# Nanobody substitutions against an actinomycete tetratricopeptide repeat protein

The target was a tetratricopeptide repeat protein from Actinomycetes, possibly a single domain of it. The site lay mostly on helices, where leucines, prolines and a phenylalanine were interspersed with arginines and glutamates.

Target sequence: GPDHPTTAIRLGNLATTFGELGRHEEALPLERRALAITEAALGPDHPTTACCLNNLAATFGELGRYEEALPLERRALAITEVALGPDHPTTARYLGNLARSQRAIADDQGS

Starting nanobody: QVQLQESGGGLVQPGGSLRLSCAASGTDISIGYMGWYRQAPGKERELVASITSGGYTDYAESVEGRFTISRDNVKNTLYLQMNSLKPEDTAMYYCRDIDGDSWGQGTQVTVSS

All structures and binding effects described here were computed, not measured.

In the starting model, binder Tyr33 (CDR1), Ile98 and Asp99 (both CDR3) gathered around target Phe60, while binder Tyr37 and Arg96 made polar contacts with target Glu68. CDR2 reached target Glu39, Pro71, Arg74 and Arg75. Each round applied a pair of script-chosen substitutions to the current lead, initially the starting nanobody, and was judged against that lead. Below, residues belong to the binder unless marked as the target's.

## Round 1: Asp58 to Tyr, Asp99 to Ser

Tyrosine in place of Asp58 (CDR2), with serine in place of Asp99, was predicted to weaken binding greatly. The aspartates had formed salt bridges with target Arg74 and Arg32, respectively. The variant could not be placed reliably, perhaps because neither neutral replacement could balance an arginine's charge.

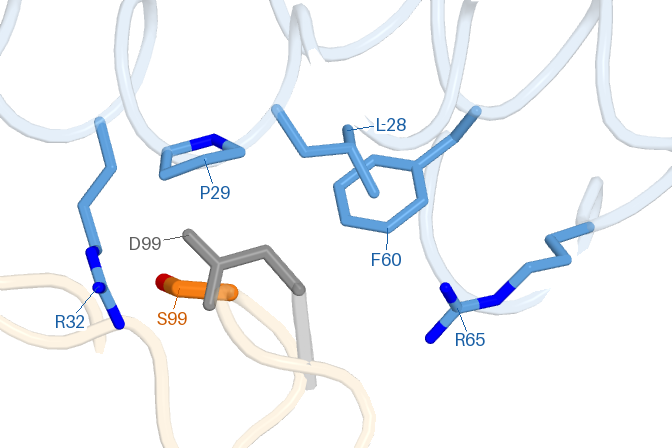
Serine (orange) in place of Asp99 (gray), overlaid on the lead's pose, with target Leu28, Arg32 and Phe60 (blue). The close-ups each come from a single predicted structure, whose polar contacts are dashed; the text goes by what most predictions agree on, which may be fewer bonds.

## Round 2: Asp58 to Phe, Ile98 to Trp

Predicted binding fell sharply with phenylalanine in place of Asp58 and tryptophan in place of Ile98. Ile98 had rested against target Phe60 and Glu68, its backbone hydrogen-bonded to target Arg65. No dependable pose emerged; the indole may have been too bulky, and phenylalanine could not keep the salt bridge to target Arg74.

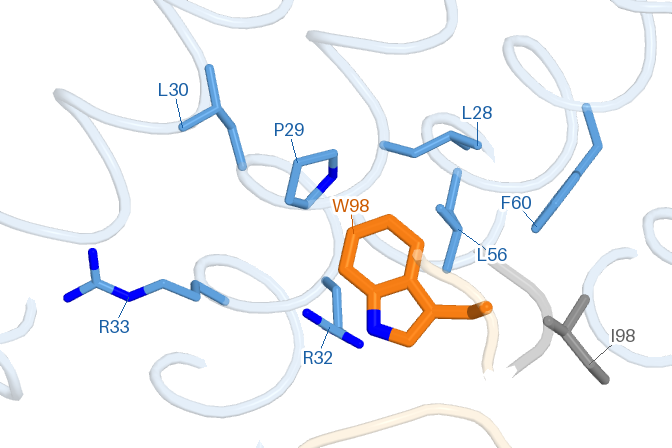
Tryptophan in place of Ile98, overlaid on the lead's pose near target Arg32, Leu56 and Phe60.

## Round 3: Ile31 to Gly, Ile98 to Leu

Glycine in place of Ile31 (CDR1) and leucine in place of Ile98 were predicted to weaken binding severely. Glycine removed the side chain that had touched target Ala36, while leucine shifted a branch point beside target Phe60. Either could have loosened the fit, but the pose was too uncertain to tell.

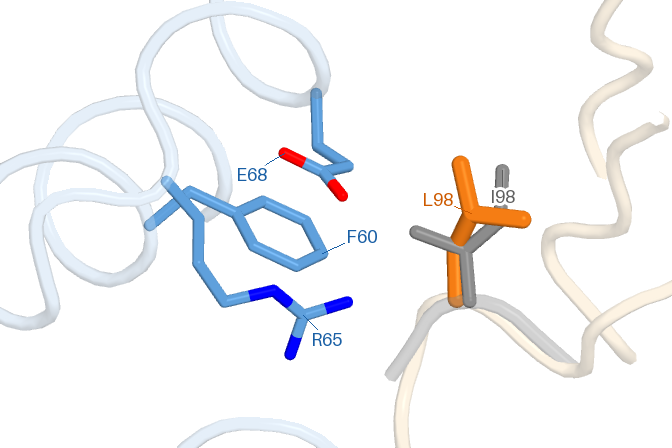
Leucine in place of Ile98, with target Phe60, Arg65 and Glu68.

## Round 4: Gly54 to Glu, Asp97 to Pro

With glutamate in place of Gly54 (CDR2) and proline in place of Asp97 (CDR3), modelled binding was far weaker. The Gly54 backbone had hydrogen-bonded to target Glu39, and Asp97 had paired with target Arg32. Repulsion between glutamates or a constrained CDR3 backbone might explain why no clear pose was found.

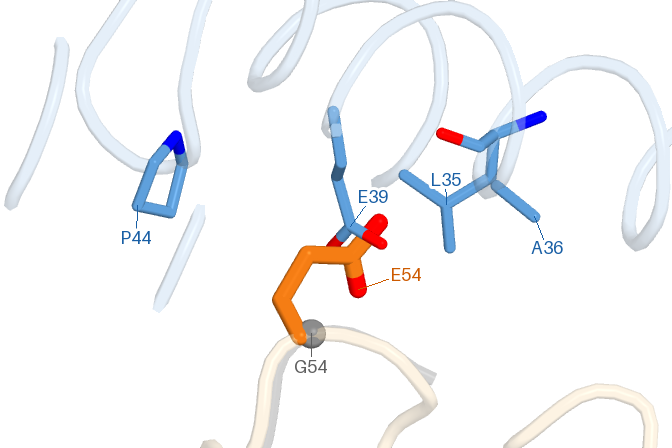
Glutamate in place of Gly54, overlaid on the lead's pose near target Ala36 and Glu39.

## Round 5: Thr52 to Ile, Asp58 to Lys

Isoleucine in place of Thr52 (CDR2), together with lysine in place of Asp58, was predicted to weaken binding greatly. Thr52 had only grazed target Glu39 and Leu72. The variant's placement was uncertain, but lysine would have turned attraction to target Arg74 into repulsion, a plausible cause.

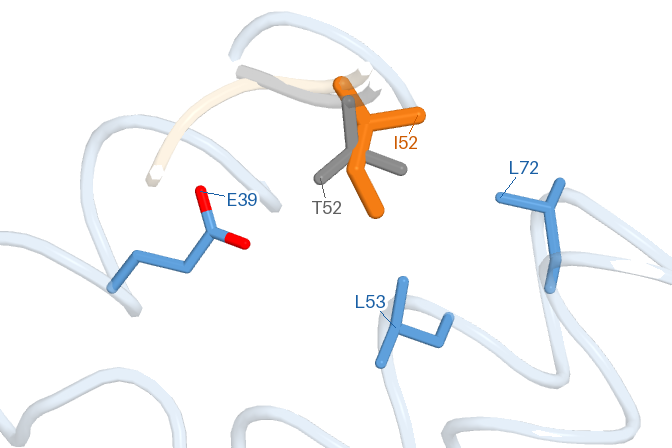
Isoleucine in place of Thr52, overlaid on the lead's pose near target Glu39 and Leu72.

## Round 6: Tyr33 to Glu, Gly54 to Asn

A large predicted loss of binding followed glutamate in place of Tyr33 and asparagine in place of Gly54. Tyr33 had lain against target Phe60, Glu68 and Leu72 and hydrogen-bonded to the backbone of that glutamate. No reliable complex resulted; a carboxylate probably suited this partly nonpolar, partly acidic patch poorly.

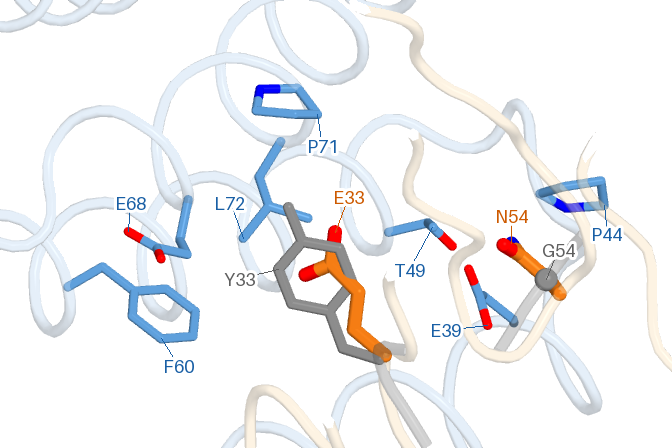
Glutamate in place of Tyr33 and asparagine in place of Gly54, overlaid near target Glu39, Phe60 and Glu68.

## Round 7: Tyr33 to Ile, Asp99 to Tyr

Isoleucine in place of Tyr33 and tyrosine in place of Asp99 were predicted to weaken binding markedly. The pair removed the groups that had bonded to the backbone of target Glu68 and paired with target Arg32. Without a trustworthy pose, it was unclear what either new side chain offered in return.

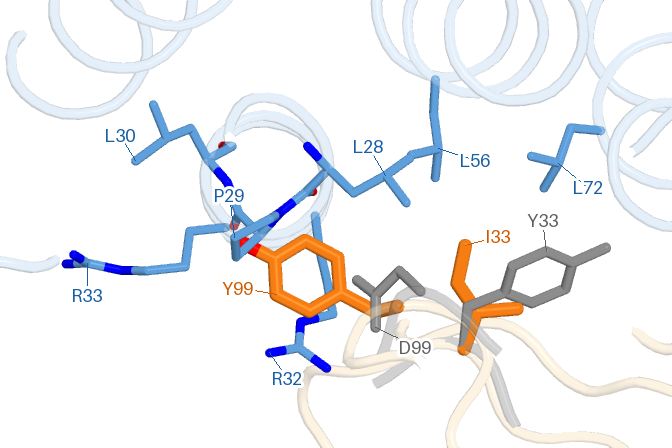
Isoleucine in place of Tyr33 and tyrosine in place of Asp99, overlaid near target Leu28, Arg32 and Leu72.

## Round 8: Gly54 to Gln, Arg96 to Phe

Glutamine in place of Gly54 and phenylalanine in place of Arg96 (CDR3) gave much weaker predicted binding. Arg96 had formed a salt bridge with target Glu68, despite lying near the like charge of target Arg65. The variant found no convincing pose, so losing the bridge may have outweighed any relief from repulsion.

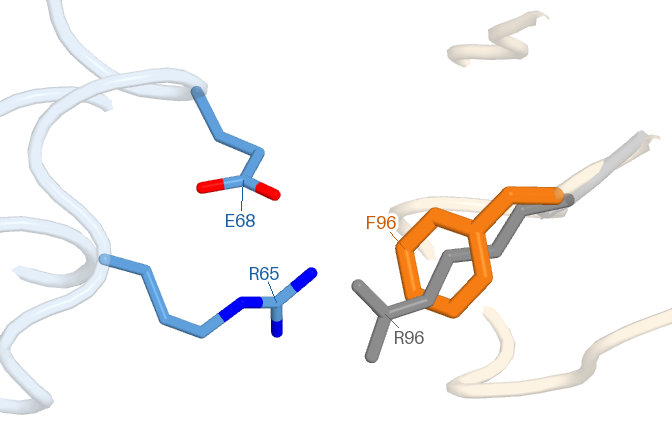
Phenylalanine in place of Arg96, overlaid on the lead's pose near target Arg65 and Glu68.

## Round 9: Tyr56 to Trp, Asp99 to Phe

Tryptophan in place of Tyr56 (CDR2) and phenylalanine in place of Asp99 were predicted to strengthen binding greatly, and this variant became the current lead. Trp56 kept the tyrosine's contact with target Arg75 and extended to target Ala78. Phe99 gave up the salt bridge to target Arg32 and the contact with target Leu28, but still lay against target Arg32 and Phe60 and newly reached target Leu56.

Elsewhere, Thr52 and the Ser53 backbone gained hydrogen bonds to target Arg75, while Ile31 left target Ala36 and Asp97 lost its bridge to target Arg32. Broader nonpolar packing and the new hydrogen bonds may have more than repaid the lost charge pairs, although neither substitution could be credited alone.

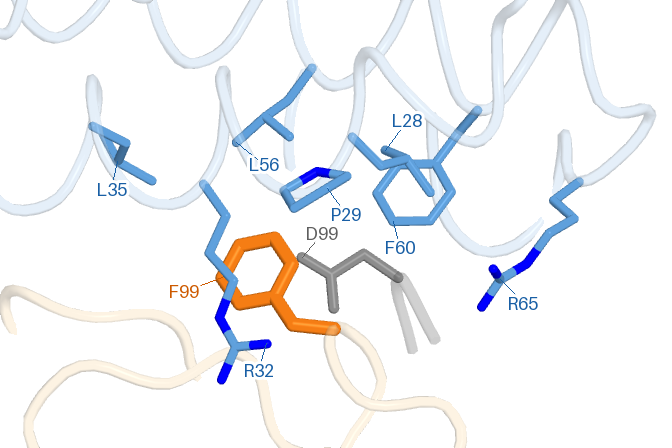
Phenylalanine in place of Asp99, with target Arg32, Leu56 and Phe60.

## Round 10: Ile31 to Val, Phe99 to Val

Valine in place of both Ile31 and Phe99 was predicted to strengthen binding, and the two valines joined Trp56 in the current lead. Whereas Ile31 had been left without a stable contact, Val31 touched target Ala36 and made a backbone hydrogen bond to target Arg32. Val99 stayed against that arginine and exchanged target Leu56 and Phe60 for target Leu28 and Pro29.

The hydrogen bonds from Thr52 and Ser53 to target Arg75 disappeared. The smaller side chains may together have let the loops settle closer to the helix carrying target Arg32.

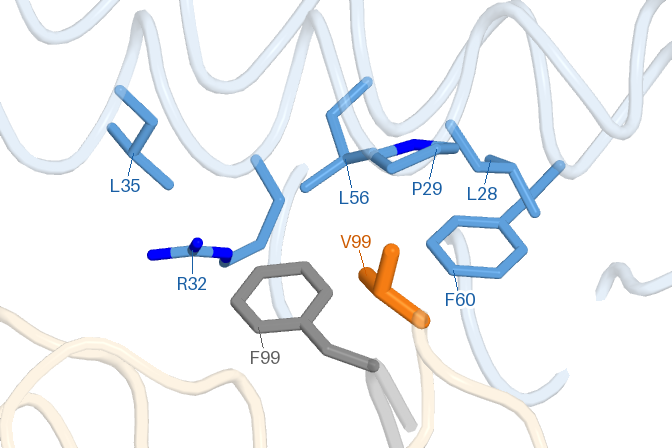
Valine in place of Phe99, with target Leu28, Pro29 and Arg32.

## Round 11: Tyr33 to Ser, Asp101 to Glu

With serine in place of Tyr33 and glutamate in place of Asp101 (CDR3), predicted binding dropped steeply. Asp101 had merely brushed target Arg65, whereas Tyr33 had covered target Phe60 and Leu72. The pose was unresolved, but serine was probably too short to replace the ring or reach the backbone of target Glu68.

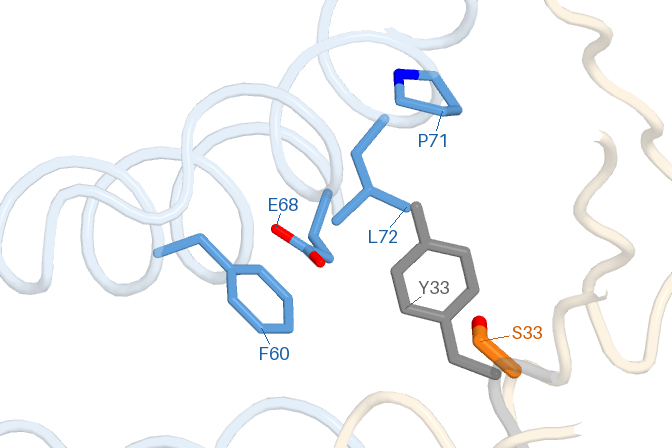
Serine in place of Tyr33, overlaid on the lead's pose near target Phe60, Glu68 and Leu72.

## Round 12: Ser50 to Ile, Asp58 to Asn

Isoleucine in place of Ser50 (CDR2) and asparagine in place of Asp58 were predicted to weaken binding greatly. Asp58 had rested on target Pro71, which Ser50 scarcely reached. Asparagine preserved the aspartate's shape without its charge for target Arg74, and isoleucine may have added crowding; no secure pose distinguished these explanations.

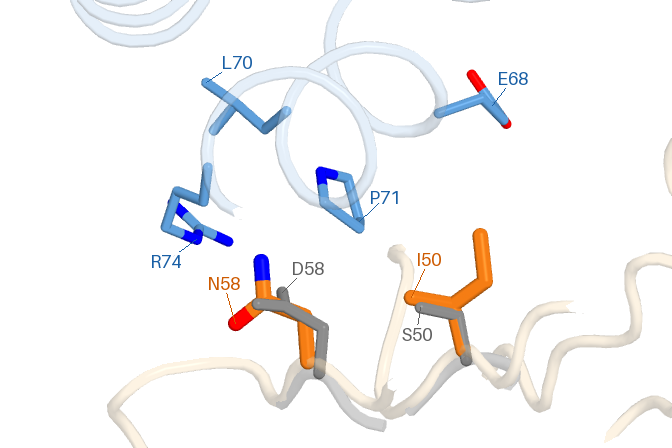
Asparagine in place of Asp58 and isoleucine in place of Ser50, overlaid near target Pro71 and Arg74.

## Round 13: Ser53 to Tyr, Ile98 to Trp

Tyrosine in place of Ser53 (CDR2) and tryptophan in place of Ile98 left computed binding far weaker. Ser53 had touched target Ala36 and hydrogen-bonded to target Glu39, while Ile98 had adjoined target Phe60. Large rings may have overfilled either space, and the variant could not be positioned with confidence.

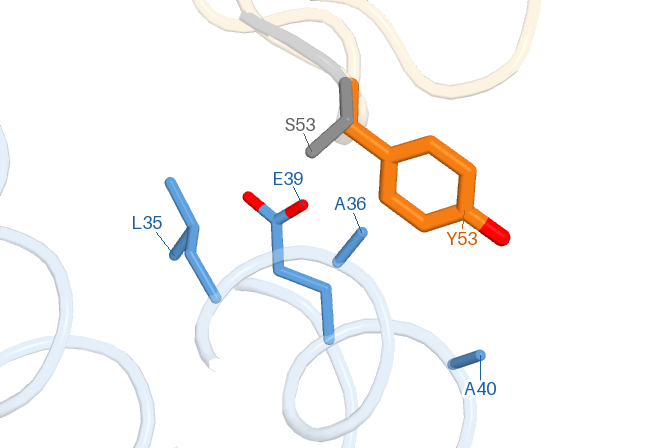
Tyrosine in place of Ser53, overlaid on the lead's pose near target Ala36 and Glu39.

## Round 14: Asp58 to Thr, Val99 to Pro

Threonine in place of Asp58 and proline in place of Val99 were predicted to weaken binding severely. Threonine lacked the charge for target Arg74, and proline might have bent CDR3 away from target Leu28, Pro29 and Arg32. No reliable pose was available to check this.

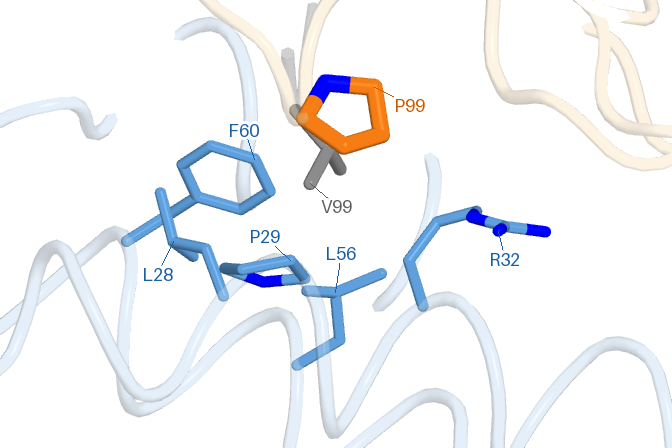
Proline in place of Val99, overlaid on the lead's pose near target Leu28, Pro29 and Arg32.

## Round 15: Tyr33 to Glu, Arg96 to Lys

Combining glutamate in place of Tyr33 with lysine in place of Arg96 sharply weakened predicted binding. Both original residues had engaged target Glu68. The complex was poorly defined, possibly because an acid replaced the ring beside that glutamate while lysine offered fewer hydrogen-bonding options than arginine.

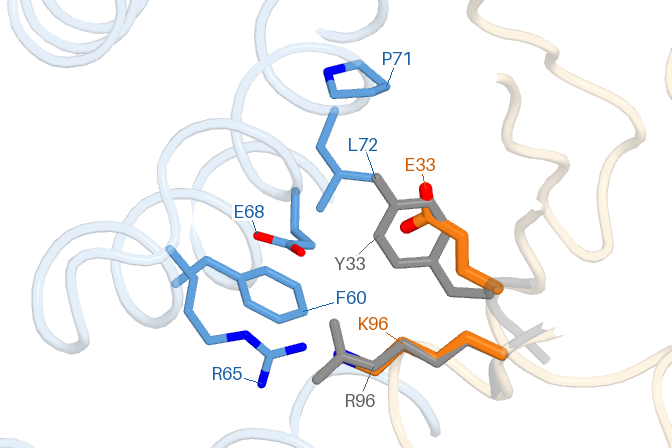
Glutamate in place of Tyr33 and lysine in place of Arg96, overlaid near target Phe60, Arg65 and Glu68.

## Round 16: Arg96 to Lys, Ile98 to Arg

Lysine in place of Arg96 and arginine in place of Ile98 were predicted to weaken binding greatly. Arginine put a positive charge near target Arg65, where isoleucine had offered a nonpolar surface to target Phe60. That mismatch, or an altered bridge to target Glu68, may explain the absence of a settled pose.

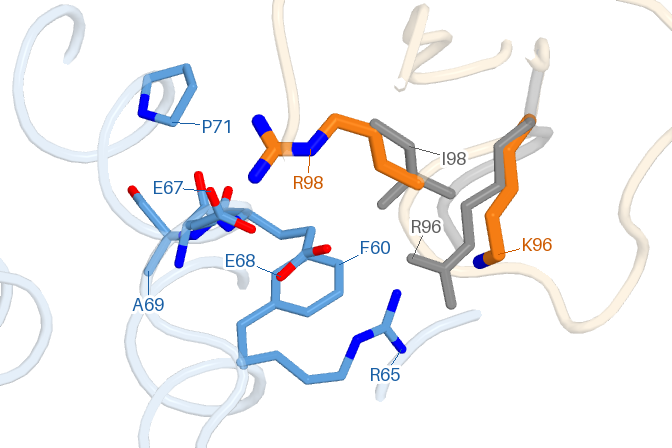
Arginine in place of Ile98 and lysine in place of Arg96, overlaid near target Phe60, Arg65 and Glu68.

## Round 17: Ser53 to Asn, Gly54 to Ser

Asparagine in place of Ser53 and serine in place of Gly54 were predicted to weaken binding. Asn53 retained the contact with target Ala36 and the hydrogen bond to target Glu39, and Ser54 bonded to that glutamate as the glycine backbone had. These similar contacts did not explain the decline.

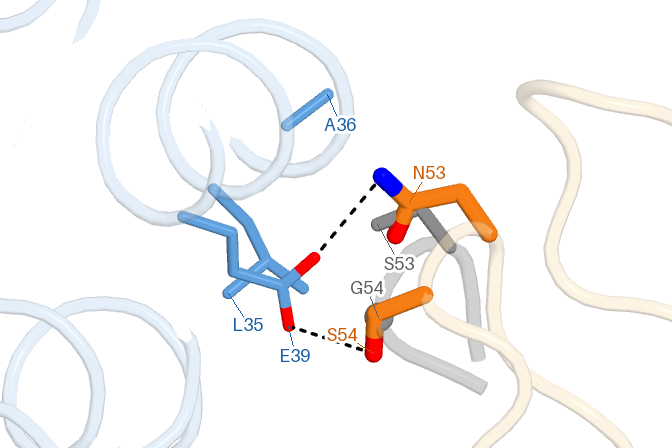
Asparagine in place of Ser53 and serine in place of Gly54, with target Leu35, Ala36 and Glu39.

## Round 18: Gly54 to Ile, Asp58 to Asn

With isoleucine in place of Gly54 and asparagine in place of Asp58, binding was predicted to be far weaker. A branched side chain may have disturbed the backbone bond to target Glu39, while asparagine could not form the salt bridge to target Arg74. The variant's placement remained uncertain.

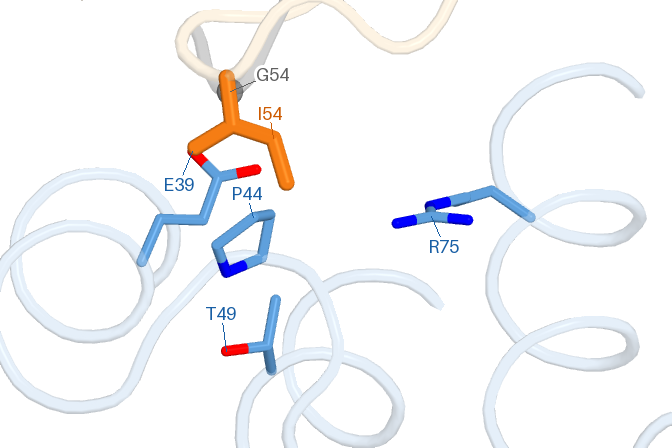
Isoleucine in place of Gly54, overlaid on the lead's pose near target Glu39, Pro44 and Arg75.

## The final design and the target's preferences

The best design came from round 10, with valine in place of Ile31, tryptophan in place of Tyr56 and valine in place of Asp99. It was predicted to bind far more strongly than the starting nanobody, and its interface was modelled with moderate confidence.

Final sequence: QVQLQESGGGLVQPGGSLRLSCAASGTDISVGYMGWYRQAPGKERELVASITSGGWTDYAESVEGRFTISRDNVKNTLYLQMNSLKPEDTAMYYCRDIVGDSWGQGTQVTVSS

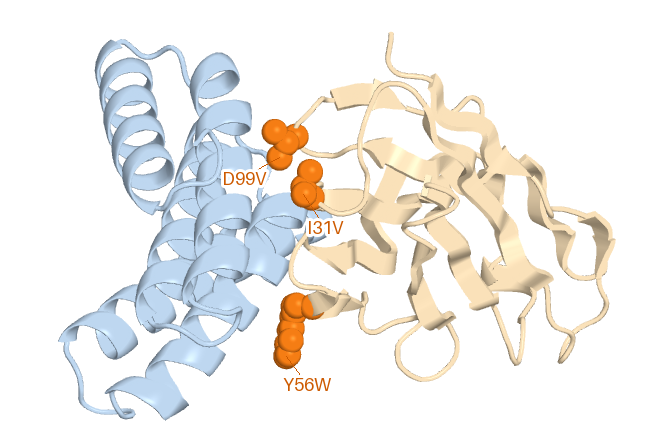
The final complex, with the target pale blue, the binder pale orange and side chains differing from the start as orange spheres.

Because substitutions always came in pairs, preferences at single positions remained inferences. The predictions favored a core of aromatic Tyr33 and branched, nonpolar Ile98 against target Phe60, with framework Leu47 against target Glu67. Around it they favored matched polar partners: Arg96 and framework Tyr37 for target Glu68, acidic Asp58 for target Arg74, and small Ser53 and Gly54 for target Glu39.

Not every target arginine called for an acid. The predictions favored a broad aromatic at binder position 56 against target Arg75, and compact nonpolar residues at positions 31 and 99 around target Arg32. They disfavored variants that removed the ring at 33 or the negative charge at 58, enlarged 53 or 54, replaced Arg96 or Ile98 even conservatively, or put proline at 97 or 99.